The starting design was an antibody Fv modelled against a DUF6011 domain-containing protein from Actinomycetes. All structures and effects on binding described here were computed, and none was measured.

Target sequence: MQDTTNEQSRCLHCHRVLRSAKSIALGYGPTCARKIRNAAVDTADYATHQIASARELIEDGAIVPLRSVVFIAVSTDGTETYKTAPTACSCPAGVKGSRCYHQLAARMLLAA

Starting design: VH: QVQLQESGPGLVKPSQTLSLTCSFSGFSSLTFPRLVGWIRQPSGKGLEWLAYIVYNDRTWYNPSLKSRLTISKDTSKNQVSLKITSVTAADTAVYFCARILVNYIPYWGQGTLVTVSS VL: DIQMTQSTSSLSASVGDRVTITCRASQRIDDELAWYQQKPGKAVKLLIHYADHLKSGVPSRFSGSGSGTDYTLTISSLQQEDFATYFCQQDVDDRMTFGQGTKLEIK

Predicted structure:
């Protein structure tokens, strides 16, 4: 199977070539995905639906590293992109200083 | 808010090609589901995976039907399509499209019945 | 190919019963196991993924357990609406397979 895209089908965490459909779609190989799912992250301040949204964002590959601790995330309805980090996000809630599920997703990714 | 809706012919004659379309709502081209699949269920039987397609157009097919299946997508229409050639009565089933998330399916379409009959 | 086996095809129970449905994979799938509920004429619904992660909105009487090759779905107190067919599923190898299903019927 040949990689023909700029993404090269590589894991966003460890940069190894991804070969399976689910790994390519997710953006992470199975080892890295398991680490992300199992990473210790304090979620006490988040509602259940926010935790679920953060996990879905990661699993869909809709949050990708940009630089340092900053990621690009795609909005729930798919119409916007945001820059997000553990403590800040450019989404509407984040610009007002509120926590959002994009920030949670960034925290989950960095804890891996 | 994510919704999947299958569209199909209902009735198809043997030897014809069965064409199915899955339409997604609640997505844009930037968030088009990165893994979409088709699953079928003959009456009173188990679920059988048919195919799926990833965002970069790579495809996987059930080997038992691979020569007869074609999955494709049209991101601009928010659609994924499946064709099954040379159908027989064994292809009579309810057909589901699925938004696959890693190793599981959080969203299934309602299903569309296709009957292959003379 | 990874075969998913549900040894019981049909199970009779009464409202209020504790029900356990089992699923075995022909090789290790490392908790990458999902459970679905299907009622006639209705869309298939995800109940549990990653062996024990309950989907949002699914009643807490549903739970999952197991590891390696052996997995279970438990309904702690069966309700009238729980009479349905239950499937397990894996897709660790991009060749998605389902158990043959366990139909839960009124006793």
């Amino acid at each position: 199977m040949q990689d023909t895209t700029n993404e090269q089908s590589r894991c966003l965490h460890c940069h190894r070539v991804l070969r399976s459909a689910k790994s390519i779609a997710l953006g992470y190989g199975p080892t890295c995905a398991r680490k992300i799912r199992n990473a210790a992250v304090d979620t006490a301040d988040y509602a259940t639906h926010q935790i679920a949204s953060a996990r879905e964002l990661i699993e869909d590959g809709a949050i990708v590293p940009l630089r340092s601790v900053v990621f690009i995330a795609v909005s729930t309805d798919g119409t916007e992109t945001y820059k997000t980090a553990p403590t800040a996000c450019s989404c509407p809630a984040g610009v007002k200083g509120s926590r959002c599920y994009h920030q949670l997703a960034a925290r989950m990714l960095l804890a891996a | 808010q994510v919704q999947l809706q299958e569209s199909g012919p209902g009735l198809v004659k043997p030897s014809q090609t069965l064409s199915l379309t899955c339409s997604f709502s609640g997505f844009s081209s930037l968030t088009f589901p990165r893994l979409v699949g088709w699953i079928r269920q003959p009456s009173g039987k188990g679920l059988e995976w048919l195919a799926y397609i990833v965002y970069n157009d790579r495809t996987w097919y059930n080997p038992s039907l691979k020569s007869r299946l074609t999955i494709s997508k049209d991101t601009s229409k928010n659609q994924v399509s499946l064709k099954i050639t040379s159908v027989t009565a064994a292809d009579t089933a309810v057909y589901f499209c699925a938004r696959i998330l890693v190793n599981y399916i959080p969203y299934w379409g309602q299903g569309t019945l296709v009957t292959v009959s003379s | 190919d990874i075969q998913m086996t549900q040894s019981t095809s049909s199970l009779s129970a009464s409202v209020g019963d504790r029900v356990t449905i089992t699923c075995r994979a022909s090789q290790r799938i490392d908790d990458e196991l999902a459970w679905y509920q299907q009622k006639p004429g209705k869309a298939v619904k995800l109940l549990i993924h990653y062996a024990d992660h309950l989907k949002s909105g699914v009643p807490s009487r549903f739970s999952g357990s197991g590891s390696g090759t052996d997995y279970t779905l438990t309904i702690s107190s069966l309700q009238q609406e729980d009479f349905a067919t239950y499937f397990c599923q894996q897709d660790v190898d991009d060749r998605m397979t389902f158990g043959q299903g366990t139909k839960l019927e009124i006793k």

Numbering runs sequentially along each chain, and antibody residues are labelled heavy or light. Heavy CDR1, heavy CDR2 and light CDR3 gathered around the target stretch from Ser20 to Ala25, where light Asp91 and Asp94 formed salt bridges with target Lys22. Heavy CDR3 met the acidic helical target residues Glu56, Glu59 and Asp60, while light Glu32 and Tyr50 engaged target Arg37. Each step applied a mutation to the incumbent, the best design up to that point.

## Step 1: heavy Tyr52→Asp

Heavy Tyr52→Asp lowered predicted affinity and was set aside. The CDR2 tyrosine had rested against target Ala21. The variant gave no reliable pose, but a short, charged side chain probably replaced that nonpolar contact poorly.

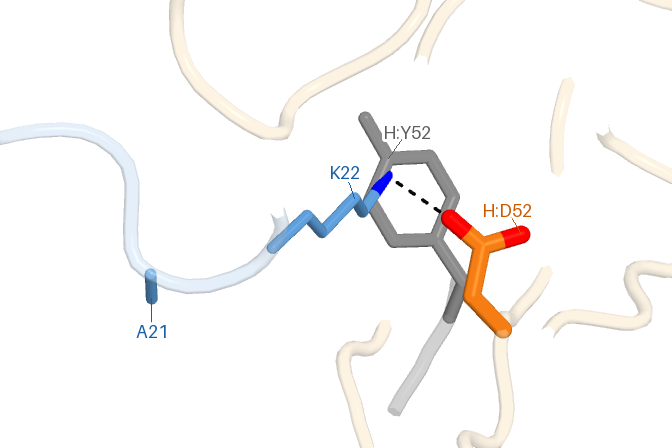
Heavy Tyr52→Asp is shown with the old side chain in gray, the new one in orange, and target Ala21 and Lys22 in blue. In every panel, a dashed line is a polar contact in that particular model; some don't hold up in repeat predictions, and the text doesn't count them.

## Step 2: light Asp94→Ser

Predicted affinity was lower with light Asp94→Ser. The CDR3 aspartate had touched target Ser20 and Ala21, hydrogen-bonded to the latter's backbone and paired with target Lys22. Serine's lack of charge may explain the loss, although its placement was uncertain.

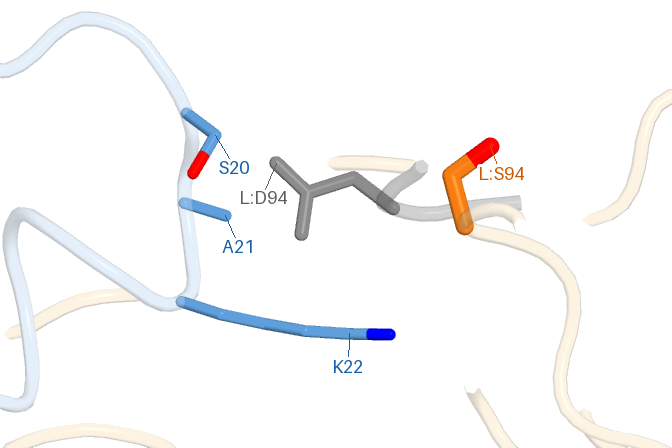
Light Asp94→Ser is shown with target Ser20, Ala21 and Lys22.

## Step 3: light Glu32→Tyr

Light Glu32→Tyr left predicted affinity about the same, so the incumbent stayed. This CDR1 position exchanged a salt bridge with target Arg37 for glancing contact with target Pro30, Arg34 and Arg37. The pose shifted, bringing heavy Leu35 against target Ala21 and letting heavy Tyr52 contact and hydrogen-bond to target Lys22, which may have compensated.

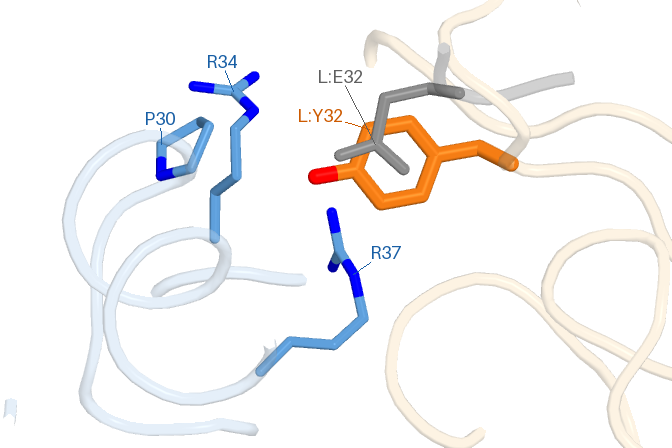
Light Glu32→Tyr appears with target Pro30, Arg34 and Arg37.

## Step 4: light Asp94→Tyr

With light Asp94→Tyr, predicted affinity fell. No dependable pose showed what replaced the aspartate's bonds to target Ala21 and Lys22. Since small serine and bulky tyrosine both did worse, the missing carboxylate seemed a likelier cause than size.

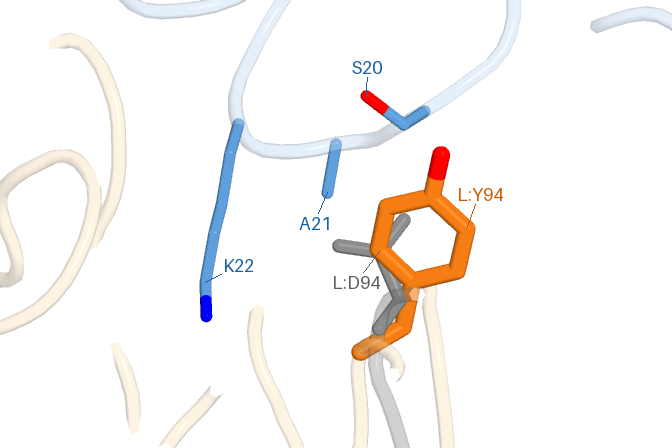
Target Ser20, Ala21 and Lys22 are drawn with light Asp94→Tyr.

## Step 5: light His53→Trp

Light His53→Trp gave higher predicted affinity and was carried forward. The CDR2 histidine had only grazed target Arg55, whereas tryptophan lay against both target Arg37 and Arg55. A broad indole suits arginine's flat, charged group, which plausibly explained the gain. Light Glu32 also added a salt bridge to target Arg34, and light Asp94 packed against target Lys22.

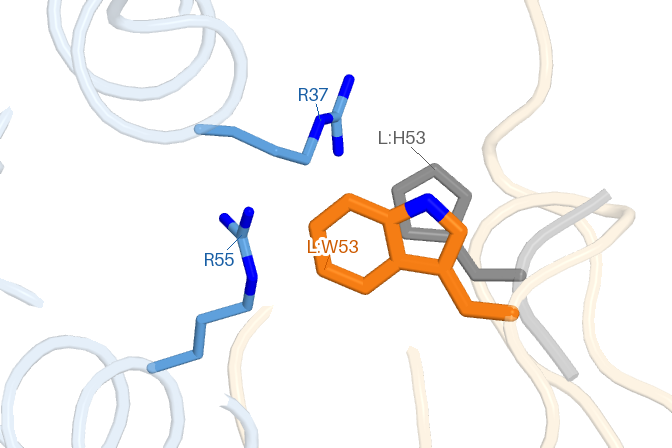
Light His53→Trp is shown with target Arg37 and Arg55.

## Step 6: heavy Tyr104→Gly

Predicted affinity was far lower after heavy Tyr104→Gly. The tyrosine had lain against target Glu59 and hydrogen-bonded to it. The variant could not be placed confidently, but glycine offers no side chain for either interaction and may also have loosened heavy CDR3.

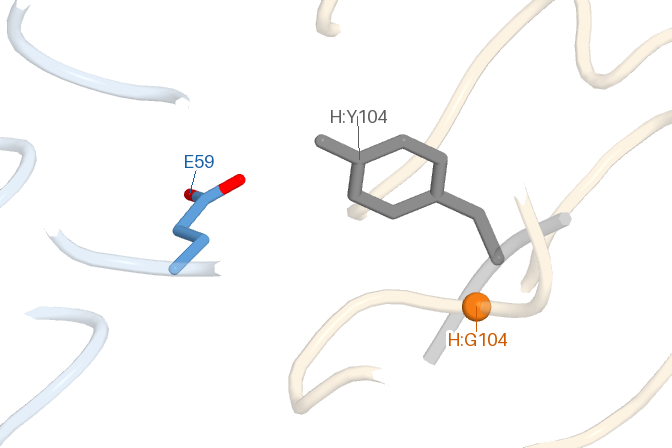
Heavy Tyr104→Gly appears with target Glu59.

## Step 7: heavy Arg34→Ser

Heavy Arg34→Ser sharply lowered predicted affinity. This CDR1 arginine had hydrogen-bonded to the backbone of target Ala25 and touched both that residue and target Gly61. Serine was presumably too short to span the two segments, though the resulting geometry was unresolved.

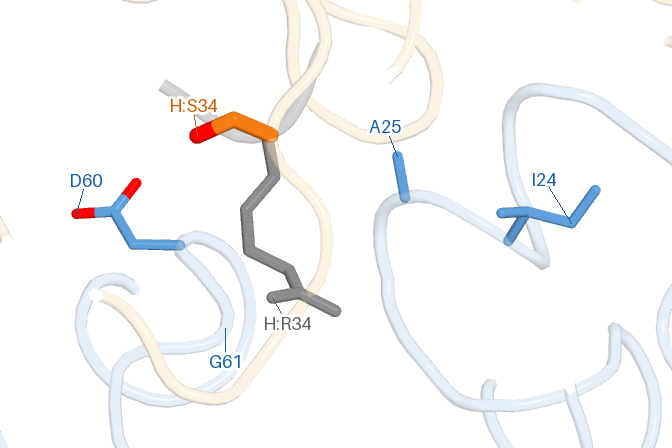
Heavy Arg34→Ser is shown with target Ile24, Ala25, Asp60 and Gly61.

## Step 8: light Asp94→Val

The light Asp94→Val variant had much lower predicted affinity than the incumbent and gave no trustworthy pose. Valine's branched, nonpolar side chain can neither hydrogen-bond to target Ala21 nor pair with target Lys22, again suggesting a need for the carboxylate.

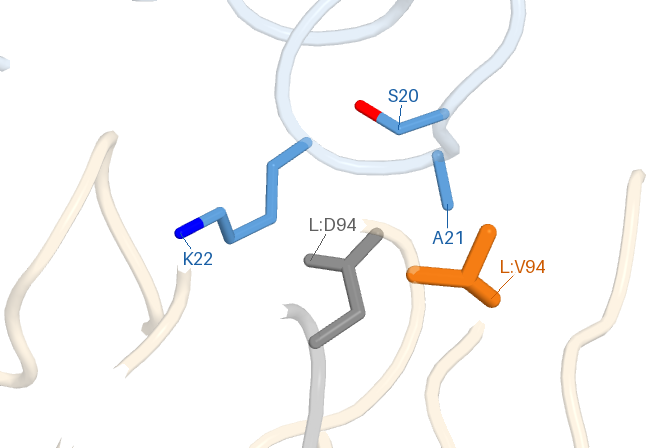
Light Asp94→Val appears with target Ser20, Ala21 and Lys22.

## Step 9: light Glu32→Gln

Light Glu32→Gln reduced predicted affinity. Salt bridges to target Arg34 and Arg37 gave way to no persistent contact, and light Asp94 lost its packing against target Lys22. The charge probably helped. Tyrosine had been tolerated here, but in an earlier incumbent and with a shifted pose that added other contacts.

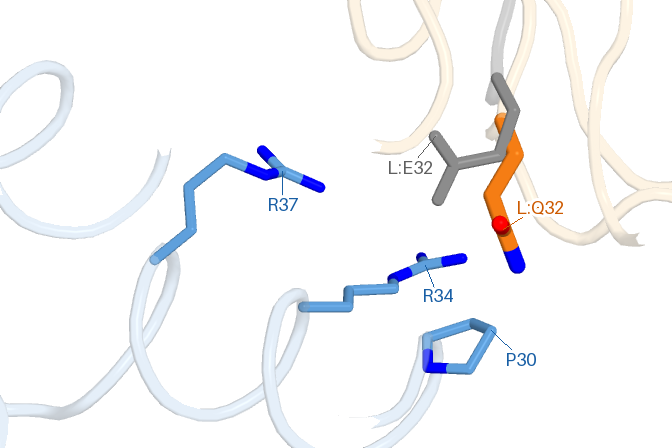
Target Pro30, Arg34 and Arg37 are drawn with light Glu32→Gln.

## Step 10: heavy Pro106→Arg

Predicted affinity rose with heavy Pro106→Arg, which became the incumbent. The CDR3 proline had made no lasting target contact, while arginine packed against target Glu56 and formed a salt bridge with it. This pairing apparently outweighed the loss of heavy Tyr107's hydrogen bond to the same glutamate and heavy Val54's contact with target Ala25.

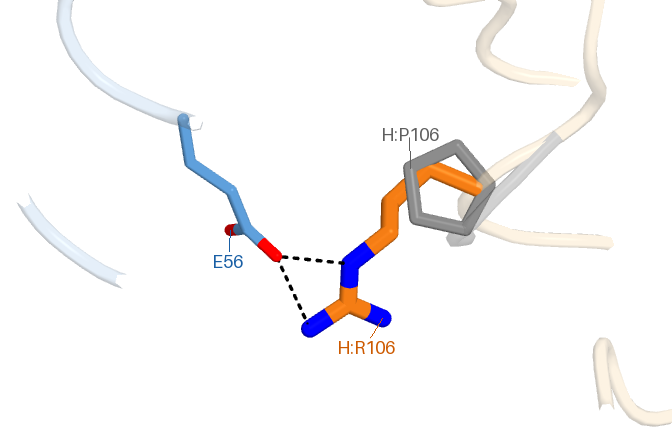
Heavy Pro106→Arg is shown with target Glu56.

## Step 11: light Tyr50→Asn

Light Tyr50→Asn led to lower predicted affinity. The CDR2 tyrosine had leaned on target Arg37 and hydrogen-bonded to target Glu59. Asparagine, probably too short, only brushed them, and a new contact between heavy Ser28 and target Gly78 did not make up the difference.

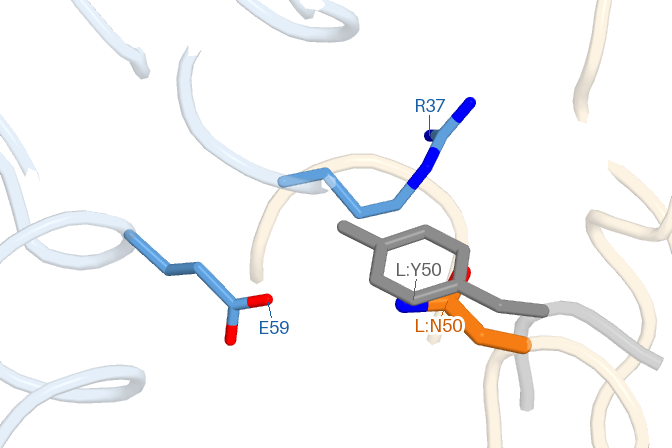
Light Tyr50→Asn appears with target Arg37 and Glu59.

## Step 12: light Trp53→His

The reversion light Trp53→His lowered predicted affinity, so tryptophan stayed. Packing against target Arg37 and Arg55 disappeared and histidine held no stable contact, supporting the inference that the larger ring was responsible for the earlier gain.

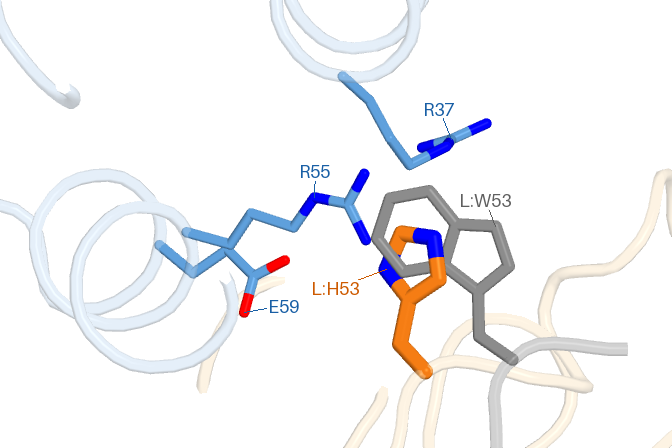
Light Trp53→His is shown with target Arg37, Arg55 and Glu59.

## Step 13: light Tyr50→Val

Predicted affinity dropped with light Tyr50→Val. Valine still packed against target Arg37 but lost the hydrogen bond to target Glu59. Nonpolar contact alone therefore seemed insufficient, even though heavy Asn103 gained a hydrogen bond to target Lys22.

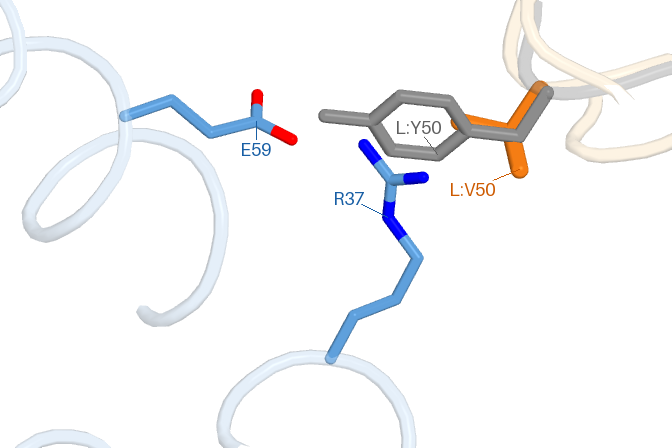
Target Arg37 and Glu59 are drawn with light Tyr50→Val.

## Step 14: heavy Thr31→Ile

Heavy Thr31→Ile made little difference to predicted affinity and was not kept. The CDR1 threonine had rested on target Val74, a strand residue that isoleucine only skimmed. Extra hydrophobic bulk appeared to offer nothing here.

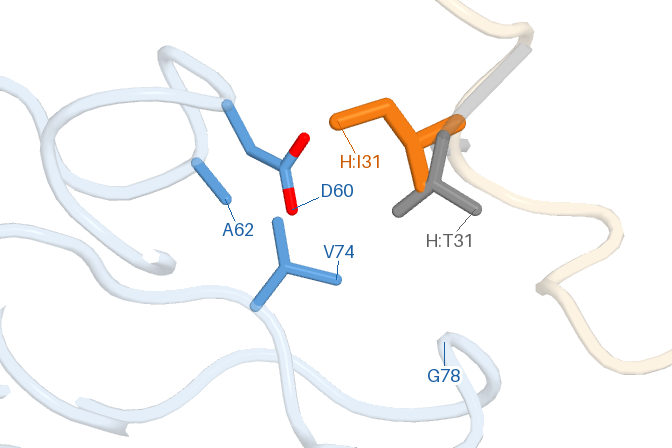
Heavy Thr31→Ile appears with target Asp60, Ala62, Val74 and Gly78.

## Step 15: light Tyr50→Gln

For light Tyr50→Gln, predicted affinity was lower. Glutamine scarcely reached target Arg37 and made no bond to target Glu59, although heavy Asn103 again hydrogen-bonded to target Lys22. Together, the substitutions here suggested that tyrosine's ring and hydroxyl worked in combination.

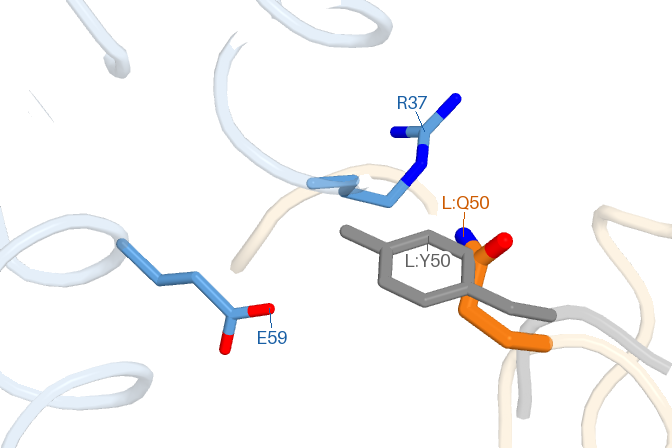
Light Tyr50→Gln is shown with target Arg37 and Glu59.

## Step 16: light Ser56→Leu

Light Ser56→Leu raised predicted affinity and was retained. Where the CDR2 serine had no consistent contact, leucine settled against the helical target residues His49 and Ala52, probably burying more nonpolar surface. The backbone of light Val92 also gained a hydrogen bond to target Lys22.

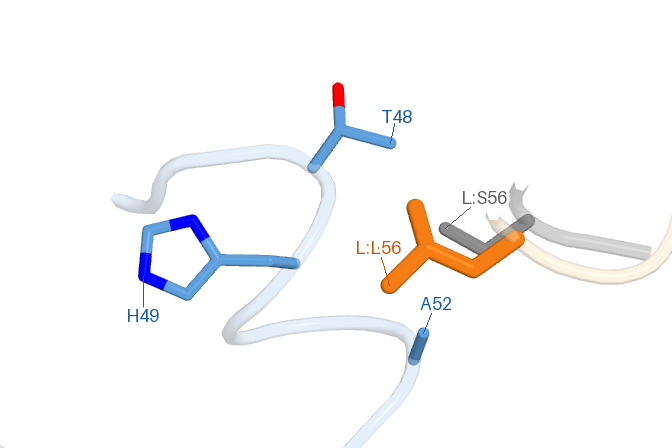
Light Ser56→Leu appears with target Thr48, His49 and Ala52.

## Step 17: light Asp93→Glu

Predicted affinity was essentially unchanged by light Asp93→Glu, and the incumbent stood. This CDR3 position lost a marginal contact with target Lys22. Light Asp31 replaced light Glu32 in pairing with target Arg37, while light Tyr50's bond to target Glu59 and heavy Asn103's contact with target Lys22 vanished. These changes did not clearly explain the even result.

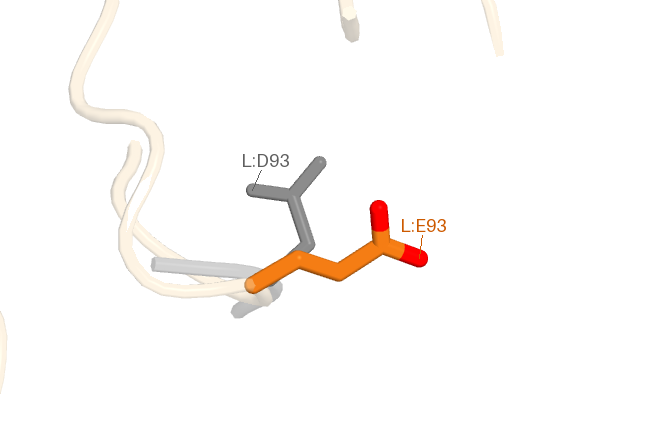
Light Asp93→Glu is shown with no target residue near enough to draw.

## Step 18: heavy Leu30→Ile

Heavy Leu30→Ile gave similar predicted affinity and was not adopted. The CDR1 leucine had packed against target Glu80, whereas isoleucine lightly touched target Gly78, Thr79 and Thr81, suggesting that the exact fit here mattered little.

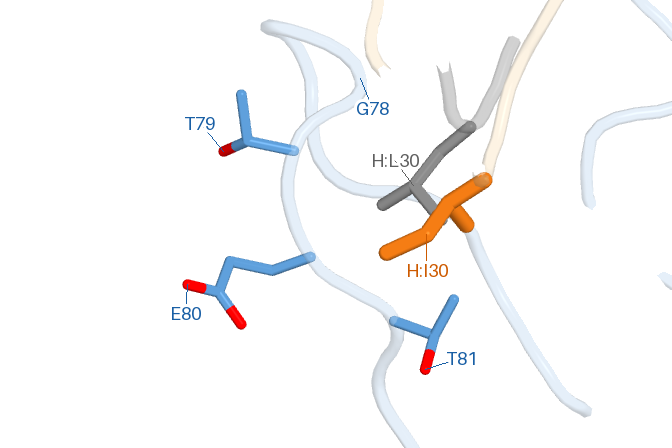
Heavy Leu30→Ile appears with target Gly78, Thr79, Glu80 and Thr81.

## The final design and the target's preferences

The best design combined light His53→Trp/Ser56→Leu with heavy Pro106→Arg, and its predicted affinity was far higher than that of the start. Its interface was modelled with confidence.

Final design: VH: QVQLQESGPGLVKPSQTLSLTCSFSGFSSLTFPRLVGWIRQPSGKGLEWLAYIVYNDRTWYNPSLKSRLTISKDTSKNQVSLKITSVTAADTAVYFCARILVNYIRYWGQGTLVTVSS VL: DIQMTQSTSSLSASVGDRVTITCRASQRIDDELAWYQQKPGKAVKLLIHYADWLKLGVPSRFSGSGSGTDYTLTISSLQQEDFATYFCQQDVDDRMTFGQGTKLEIK

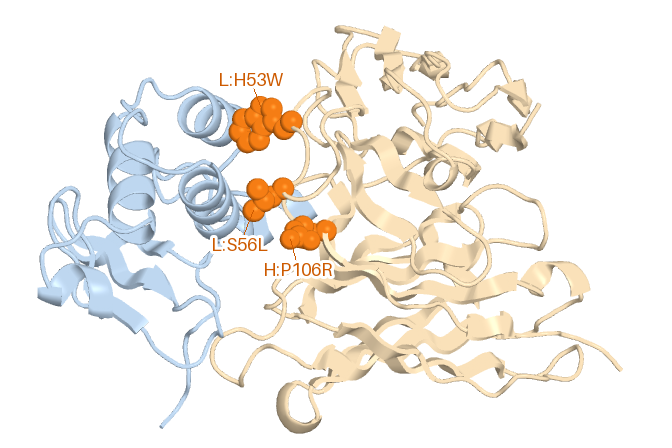
The final complex is shown with the target in pale blue, the binder in pale orange and side chains that differ from the start as orange spheres.

The predictions favored charge matching supported by broad side chains. The target's acidic helical face preferred heavy Arg106 opposite Glu56, with heavy Tyr104 and light Tyr50 hydrogen-bonding to target Glu59. Target Arg37 and Arg55 suited a large aromatic at light 53, and target His49 and Ala52 suited leucine at light 56. Glutamate at light 32 complemented target Arg34 and Arg37, although tyrosine was tolerated in the starting design.

Around target Ser20 to Ala25, the predictions favored the long heavy Arg34, the aromatic heavy Tyr52 and the acidic light Asp94. That aspartate kept its hydrogen bond to the target backbone in the final model, though not its salt bridge. The results argued against shortening the contacting tyrosines or heavy Arg34, or placing a neutral residue at light 94, while modest changes at heavy 30, heavy 31 and light 93 made little difference. Every predicted gain came from a larger, chemically matched side chain at a position that had made little or no contact.